Designing an antibody against a tellurite resistance protein B-like target

The surface this antibody covers is a stretch of helices and loops, rich in aspartate and glutamate, on the putative tellurite resistance protein B-like protein from Thalassotalea.

Target sequence: MITKIKQFLTELSEQETVNSDSELSIEMASTVLLCEVMRADGKLDEEELAQLTQLITHRFKLNEEEVSLLIKEAILTSEHAIDFYQFTSKINKNCTIKEKIEMVKHLWLLALADGEVSAIEEHTIRRIADLLHLRQSEYIQAKDVISS

Starting antibody Fv: VH: DVQLQESGPSLVKPSQTLSLTCSVTGDSIKLGVWSWIRKFPGNRLEYMGYVLVANMTNYNPSLKSRISITRDTSKNQYYLDLNSVTTEDTATYYCANLAKGYWGQGTLVTVSA VL: DIVLTQSPATLSVTPGNSVSLSCRASQSIRRKLHWYQQKSHESPRLLIKYASTLMSGIPSRFSGSGSGTDFTLSINSVETEDFGMYFCQQSGEFPYTFGGGTKLEIK

Structure prediction before any mutation:
């Protein structure tokens, strides 16, 4: 887990051009996309950090050291990311449609952390869902998590 | 119910290090963001900094060379160390988890020769 | 640092009347503004999170509104237990900051 995360980040930092054939951990790609939604409307606050930490720990069953490394490296990667394609490509290659829908659900939950989803956050989530090849019905299914 | 309780000295001499402990019961400090906040005479509040998972920290730039926040998950406690204090550091110190609205009762620390 | 300006500094009200407290941020913080009540010799008590989300256990006579730079805490039909200090706090940019407070007192 930690070794795969470090390997991915080393590959990104050593090359300014994304190598589409490089292996990415699903955990890292997912965490970077979560960070991208948070970054869409500014810096992380306490609630967003707490929710991100809880989601990552529960979703990937990580210990404290793994969570810390993943979050630190994902934030750095998000700040220097070229585009979403390299991350969504790895998720498309390695995840089922059910896992992709679950990912988009988590994007919506994180965006609602401050009680309202901004237009920028919604647009970012839509772009990610399109790159994950979600059908409209699957996108609506994922978004429904915030209709409570 | 979750309770936060500050403990430490009520009087510290200038140039010394102020060290406080926050003991947390009813919730684990392993997750979440755990902070220190102080209230000066005259009711001005200052956010000092926080600690979260694996001792990741963020400190108010006004304090960053003097402040250290750490934790011990086995005791469910987290700590404030503020170095090189002056009389201007006299305040009531609170431990807090702002996201959940948890605050300790506060402890008055006086910095005086 | 983001400056939060609260007004008025003191607000005198007869119980039963309604009041509004203002908090203005020096730059946009979206909805990342939180309201606290602090009575004498007590810890701050979180009333409202993210501009308008009422915390569990807080009476429904409290409400919050606003986004961007201008925020309002409203108390409908003030009760005697509501007198004390009210602070706003922002989490839009680190370091987080607090307003100077509004004292709500009996007229």
């Amino acid at each position: 887990m930690i070794t795969k995360i470090k390997q991915f980040l080393t590959e990104l930092s050593e090359q300014e051009t994304v190598n589409s054939d490089s292996e990415l951990s699903i955990e890292m790609a997912s965490t970077v996309l979560l960070c991208e939604v948070m970054r869409a409307d500014g810096k992380l606050d306490e609630e967003e950090l707490a929710q991100l930490t809880q989601l990552i720990t529960h979703r990937f069953k990580l210990n404290e050291e793994e969570v810390s490394l993943l979050i630190k490296e994902a934030i750095l990667t998000s700040e220097h990311a070229i585009d979403f394609y390299q991350f969504t490509s790895k998720i498309n290659k390695n995840c089922t449609i059910k896992e992709k829908i679950e990912m988009v659900k988590h994007l919506w939950l994180l965006a609602l952390a401050d009680g309202e989803v901004s237009a920028i956050e919604e647009h970012t989530i839509r772009r990610i869902a399109d790159l994950l090849h979600l059908r409209q019905s699957e996108y609506i299914q994922a978004k429904d998590v915030i209709s409570s | 119910d979750v309770q936060l309780q500050e403990s430490g000295p009520s009087l510290v001499k200038p140039s010394q290090t102020l060290s406080l402990t926050c003991s947390v019961t009813g919730d684990s400090i392993k997750l979440g963001v755990w902070s220190w906040i102080r209230k000066f005479p005259g009711n001005r509040l200052e956010y000092m900094g926080y600690v979260l998972v694996a001792n990741m920290t963020n400190y108010n730039p006004s304090l960053k060379s003097r402040i250290s926040i750490t934790r011990d998950t086995s005791k469910n406690q987290y700590y404030l160390d503020l170095n090189s204090v002056t009389t201007e550091d006299t305040a009531t110190y609170y431990c807090a988890n702002l996201a959940k609205g948890y605050w300790g009762q506060g402890t008055l620390v006086t910095v005086s020769a | 640092d983001i400056v939060l300006t609260q007004s008025p500094a003191t607000l005198s009200v007869t119980p039963g009347n309604s009041v509004s407290l203002s908090c203005r941020a020096s730059q946009s913080i979206r909805r990342k503004l939180h309201w606290y009540q602090q009575k004498s010799h007590e810890s701050p008590r979180l009333l409202i999170k993210y501009a308008s989300t009422l915390m569990s256990g807080i009476p429904s006579r409290f409400s919050g509104s606003g986004s961007g730079t201008d925020f309002t805490l409203s108390i409908n039909s003030v009760e005697t237990e509501d007198f004390g200090m009210y602070f706003c706090q922002q989490s839009g940019e680190f370091p987080y900051t607090f307003g100077g407070g509004t004292k709500l007192e009996i007229k």

Every complex here is a computed model, and every binding outcome is a prediction, not a measurement. Numbering is sequential along each chain. Antibody residues are marked VH or VL, and unmarked residues belong to the target.

At the start, VL faces Asp41, Asp45, Glu47, Glu48 and the loop around Asp114, while VH covers Glu46, Leu49 and the helix from Glu64 to Lys72. Each candidate is made from, and compared with, the incumbent, the best design so far.

Problem 1. What happens if we combine VL Lys32→Arg, VL Lys49→Arg and VL Tyr50→Asn? Solution. The candidate is a far poorer predicted binder and is dropped. It has no reliable pose, so we must reason from the old contacts. Both lysines form salt bridges that arginine could plausibly keep. Asparagine, however, is unlikely to replace a ring lying against Asp45, Glu47, Ala113 and Asp114, which makes that change a suspect.

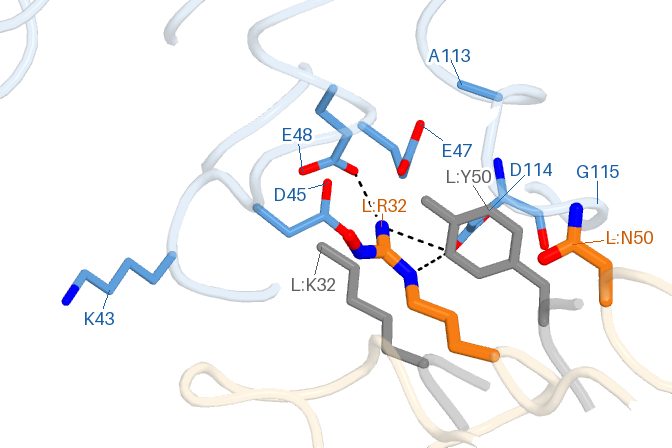
VL Lys32→Arg and VL Tyr50→Asn near Asp45, Glu47 and Asp114, with old side chains gray, new ones orange and target residues blue. Here and below, any dashes link polar atoms that lie close in one sampled model; a bond that most other predictions lack is treated as absent in the text.

Problem 2. How does VL Lys32→Arg fare alongside VH Gly32→Asp and VH Asn55→Glu? Solution. The set is predicted to strengthen binding and becomes the incumbent. The arginine keeps lysine's bonds to Glu48 and the Lys43 backbone, though not its contact with Asp45, and the new acids only graze the target. Elsewhere, the VH Leu31 backbone bonds to Gln54, VH Leu52 meets Thr53, and VL Arg30 trades salt bridges to Asp114 and Glu121 for a bond to the Asp41 backbone. The gain may reflect this resettling, but no single change can claim it.

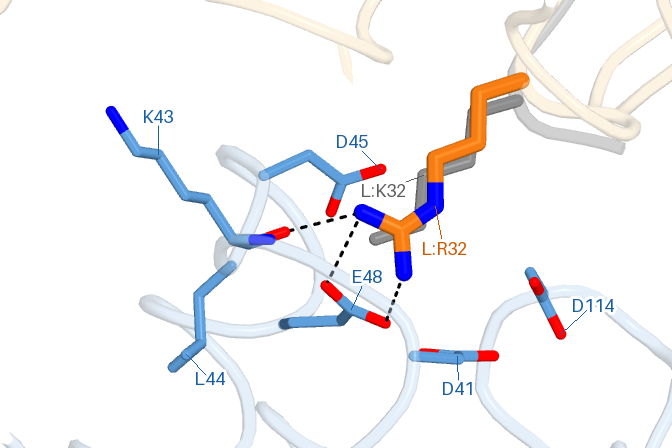
VL Lys32→Arg beside Lys43, Asp45 and Glu48.

Problem 3. What does VH Ala99→Asp, in CDR-H3, do alone? Solution. It is predicted to be severely damaging, and the incumbent stands. Alanine rests against Glu47, whereas the candidate cannot be placed with confidence. A larger, negative side chain beside that glutamate probably brings both crowding and repulsion.

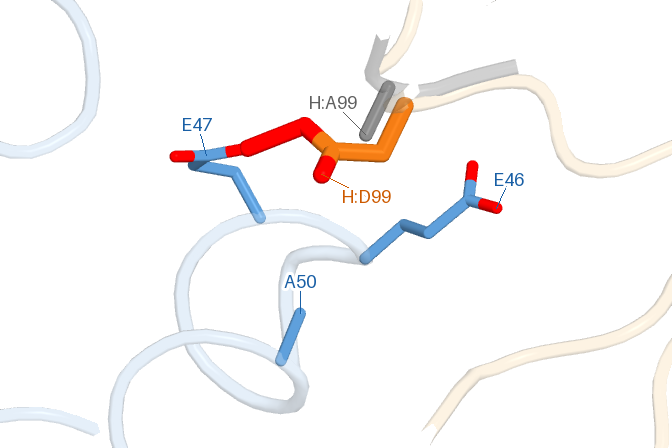
VH Ala99→Asp beside Glu46, Glu47 and Ala50.

Problem 4. What should we expect from VH Ser35→Thr, VL Arg30→Ser and VL Arg32→Ile? Solution. These changes are predicted to weaken binding greatly and are discarded. In the incumbent, VH Ser35 hydrogen-bonds to Glu46, and the two CDR-L1 arginines pair with Asp41 and Glu48. The new contacts are uncertain, but neither serine nor isoleucine can form a salt bridge, so lost charge pairing is a likely cost.

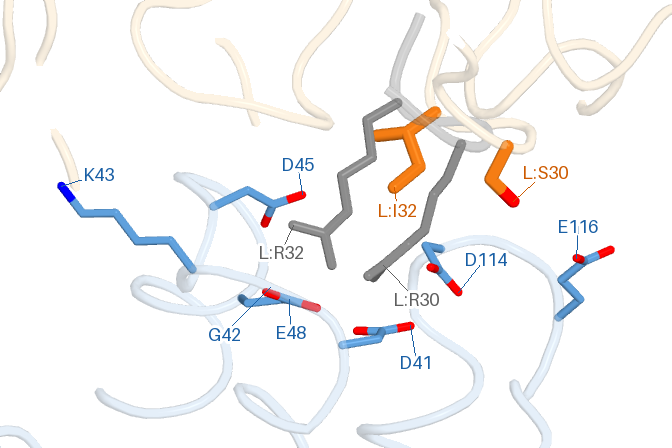
VL Arg30→Ser and VL Arg32→Ile near Asp41, Lys43 and Glu48.

Problem 5. And if the changes are VL Arg30→Tyr, VL Arg32→Ser and VL Lys49→Arg? Solution. Again we get a much poorer predicted binder, so nothing carries forward. No dependable pose emerges. The same partners for Asp41 and Glu48 are removed, and keeping a positive charge at the framework position facing Glu47 apparently cannot compensate.

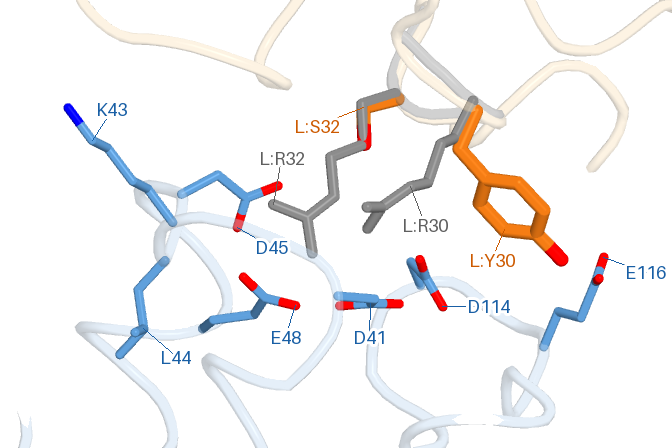
VL Arg30→Tyr and VL Arg32→Ser, overlaid on the incumbent's pose near Asp41, Lys43 and Glu48.

Problem 6. Where do VH Val33→Tyr, VL Arg31→Asn and VL Ser91→Phe take us? Solution. The combination is predicted to be damaging and is set aside. Tyrosine keeps valine's contact with Glu46 but loses Ala50. Asparagine gives up the salt bridge to Glu116, and phenylalanine touches Asp45 without serine's hydrogen bond. VH Tyr50 also leaves Leu49. The added bulk seems not to repay these losses.

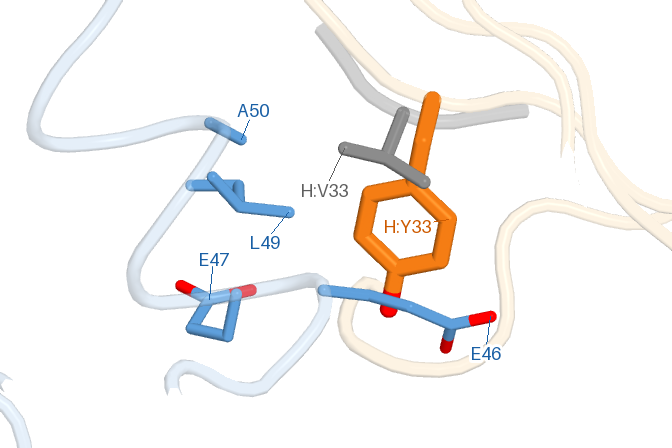
VH Val33→Tyr beside Glu46, Leu49 and Ala50.

Problem 7. What follows from VH Leu98→His, VL Arg32→Ala and VL Ser91→Asn? Solution. Binding is predicted to weaken sharply, leaving the incumbent in place. The old side chains engage Glu46, Glu48 and Asp45, respectively, and the new ones cannot be reliably located. Alanine cannot supply arginine's salt bridge, although either accompanying change could also contribute.

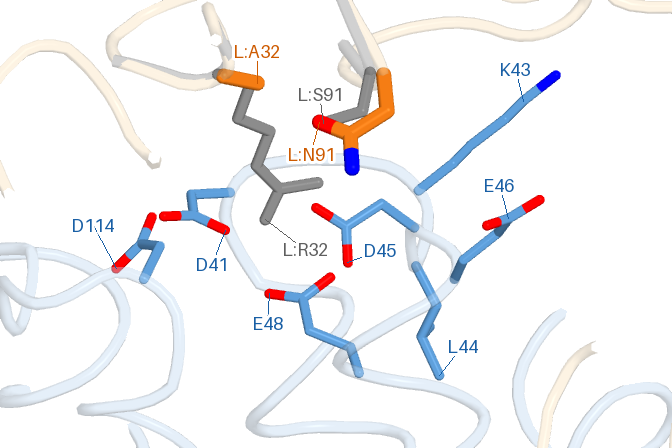
VL Arg32→Ala and VL Ser91→Asn, overlaid on the incumbent's pose near Lys43, Asp45 and Glu48.

Problem 8. How does the target receive VH Leu31→Arg, VH Leu52→Val and VL Tyr50→Arg? Solution. This candidate is a far poorer predicted binder and is not kept. In the incumbent, the leucines cover Thr57, Leu49 and Thr53, while the tyrosine gives broad packing and a hydrogen bond to Asp45. Without a trustworthy new pose, we can only infer that extra positive charge does not make up for lost fit, even on an acidic target.

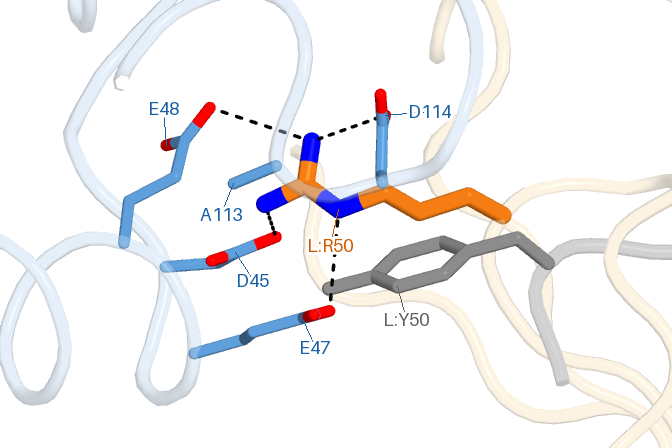
VL Tyr50→Arg among Asp45, Glu47, Ala113 and Asp114.

Problem 9. What is the effect of VH Val53→Ser in CDR-H2? Solution. The change is predicted to be tolerated, with no clear gain, so valine stays. Packing against Ser68 becomes a hydrogen bond to it. Nearby, VH Lys30 and VH Leu31 gain contact with Glu64, while VL Arg30 loses its bond to the Asp41 backbone. These exchanges appear to balance.

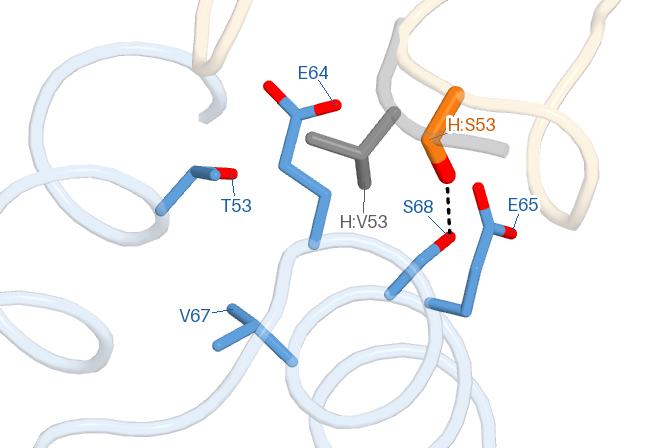
VH Val53→Ser near Glu64, Val67 and Ser68.

Problem 10. What if VH Asp32→Gly and VH Glu55→Asn restore two starting residues, and VL Met55→Glu joins them? Solution. The set is predicted to be highly damaging and is rejected. None of the new residues steadily touches the target, so direct contacts explain little. The VH contacts with Ala50, Thr53 and Gln54 disappear, suggesting a shift in seating, but we cannot separate the reversions from the new VL acid.

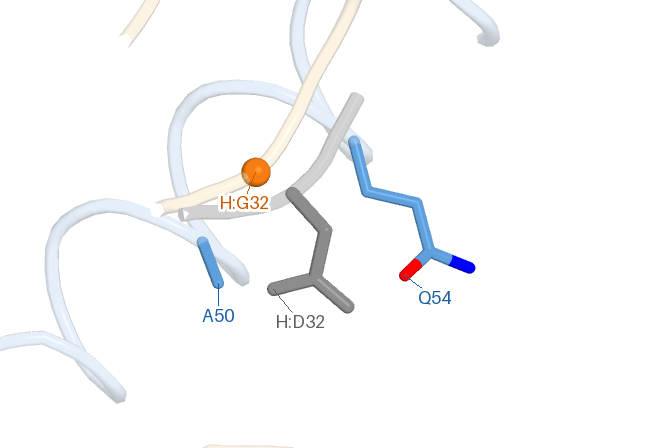
VH Asp32→Gly near Ala50 and Gln54.

Problem 11. How do VH Leu31→Asn, VL Arg30→His and VL Tyr50→Phe compare with what we have? Solution. They are predicted to weaken binding substantially, and the incumbent remains. Asparagine touches Thr53 in place of Gln54 and Thr57. Histidine still contacts Asp41, but without a salt bridge. Phenylalanine, lacking the hydroxyl, loses the hydrogen bond to Asp45 and some packing. Staying in contact is seemingly not enough when polar interactions are lost.

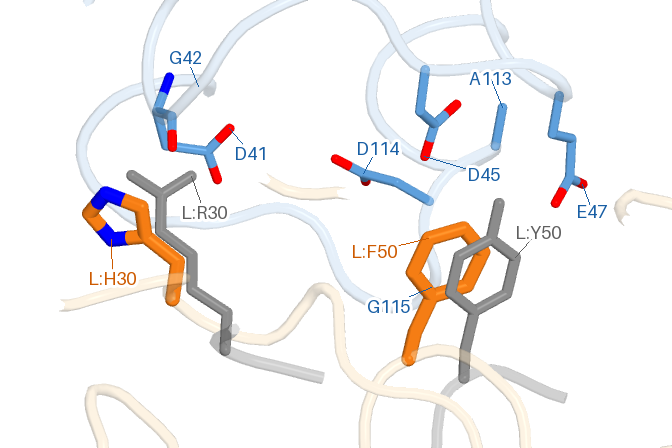
VL Arg30→His and VL Tyr50→Phe near Asp41, Asp45, Glu47 and Asp114.

Problem 12. What comes of VH Val33→Thr, VH Tyr50→Gln and VL Tyr96→Asp? Solution. The result is a much poorer predicted binder, and we discard it. All three original residues press against Glu46, and VL Tyr96 also bonds to its backbone. The candidate has no convincing pose, plausibly because two rings vanish and a negative charge arrives beside that glutamate.

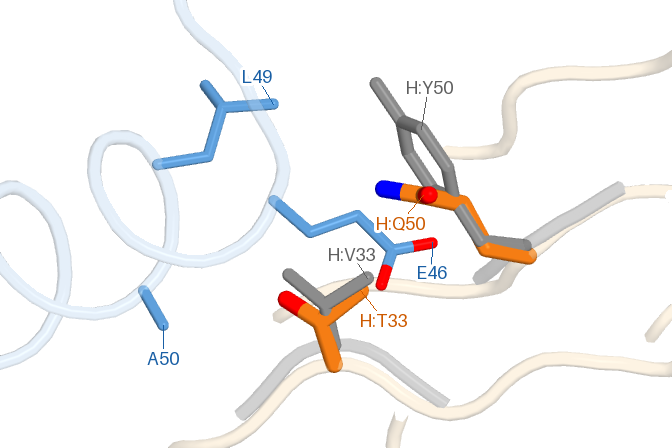
VH Val33→Thr and VH Tyr50→Gln, overlaid on the incumbent's pose near Glu46, Leu49 and Ala50.

Problem 13. What about VH Leu98→Arg by itself, in CDR-H3? Solution. It is predicted to be advantageous, and this candidate becomes the incumbent. Leucine only lies against Glu46, whereas arginine forms salt bridges with Asp45, Glu46 and Glu47. Its long reach and broad, positive tip appear to suit this cluster well enough to outweigh the lost hydrogen bonds from VH Ser35 and VH Tyr47 to Glu46.

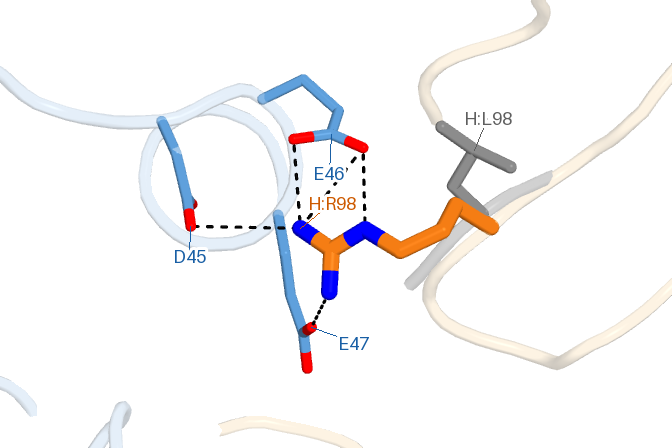
VH Leu98→Arg beside Asp45, Glu46 and Glu47.

Problem 14. What do VH Asp32→Ser, VH Leu52→His and VL Arg32→His do together? Solution. They are predicted to leave binding about the same and are not adopted. Serine, like aspartate, only brushes the target, and VH His52 keeps Leu49 while adding a hydrogen bond to Thr53. VL His32 replaces salt bridges to Asp45 and Glu48 with packing and a hydrogen bond to Glu48, while VL Arg30 takes over the bond to the Lys43 backbone. The new interactions may offset the lost charge pairing.

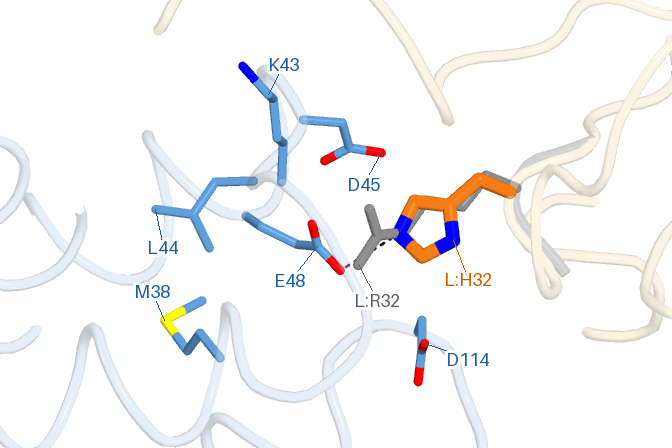
VL Arg32→His near Lys43, Asp45, Glu48 and Asp114.

The best design overall is candidate 13, carrying VH Gly32→Asp, VH Asn55→Glu, VH Leu98→Arg and VL Lys32→Arg. It is a far better predicted binder than the start, with moderate confidence in its modeled interface.

Final sequences: VH: DVQLQESGPSLVKPSQTLSLTCSVTGDSIKLDVWSWIRKFPGNRLEYMGYVLVAEMTNYNPSLKSRISITRDTSKNQYYLDLNSVTTEDTATYYCANRAKGYWGQGTLVTVSA VL: DIVLTQSPATLSVTPGNSVSLSCRASQSIRRRLHWYQQKSHESPRLLIKYASTLMSGIPSRFSGSGSGTDFTLSINSVETEDFGMYFCQQSGEFPYTFGGGTKLEIK

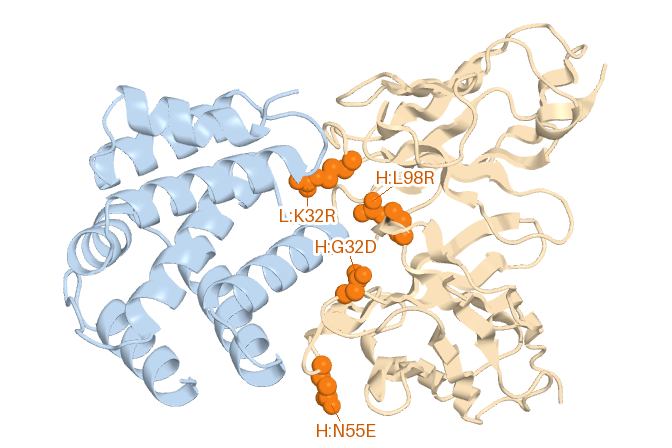
The final complex, with the target pale blue, the antibody pale orange and side chains that differ from the start as orange spheres.

So what does this target want? The predictions favor positive side chains placed directly against its acids. The clearest case is VH Arg98, facing Asp45, Glu46 and Glu47. Around it, VL Arg30 pairs with Asp41, VL Arg31 with Glu116 and VL Lys49 with Glu47. VL position 32 seems to need a side chain that can bond to Glu48, such as arginine, lysine or, in suitable company, histidine.

They also favor keeping VL Tyr50, VL Tyr96 and VH Tyr50 for aromatic packing, with compact VH Val33 beside Glu46 and the VL Ser91 hydroxyl at Asp45, although that evidence comes from combined changes. VH position 53 accepts either valine or serine. The predictions argue against aspartate in place of the small VH Ala99, against removing several CDR-L1 charges together, and against trading well-packed side chains for positive charge indiscriminately.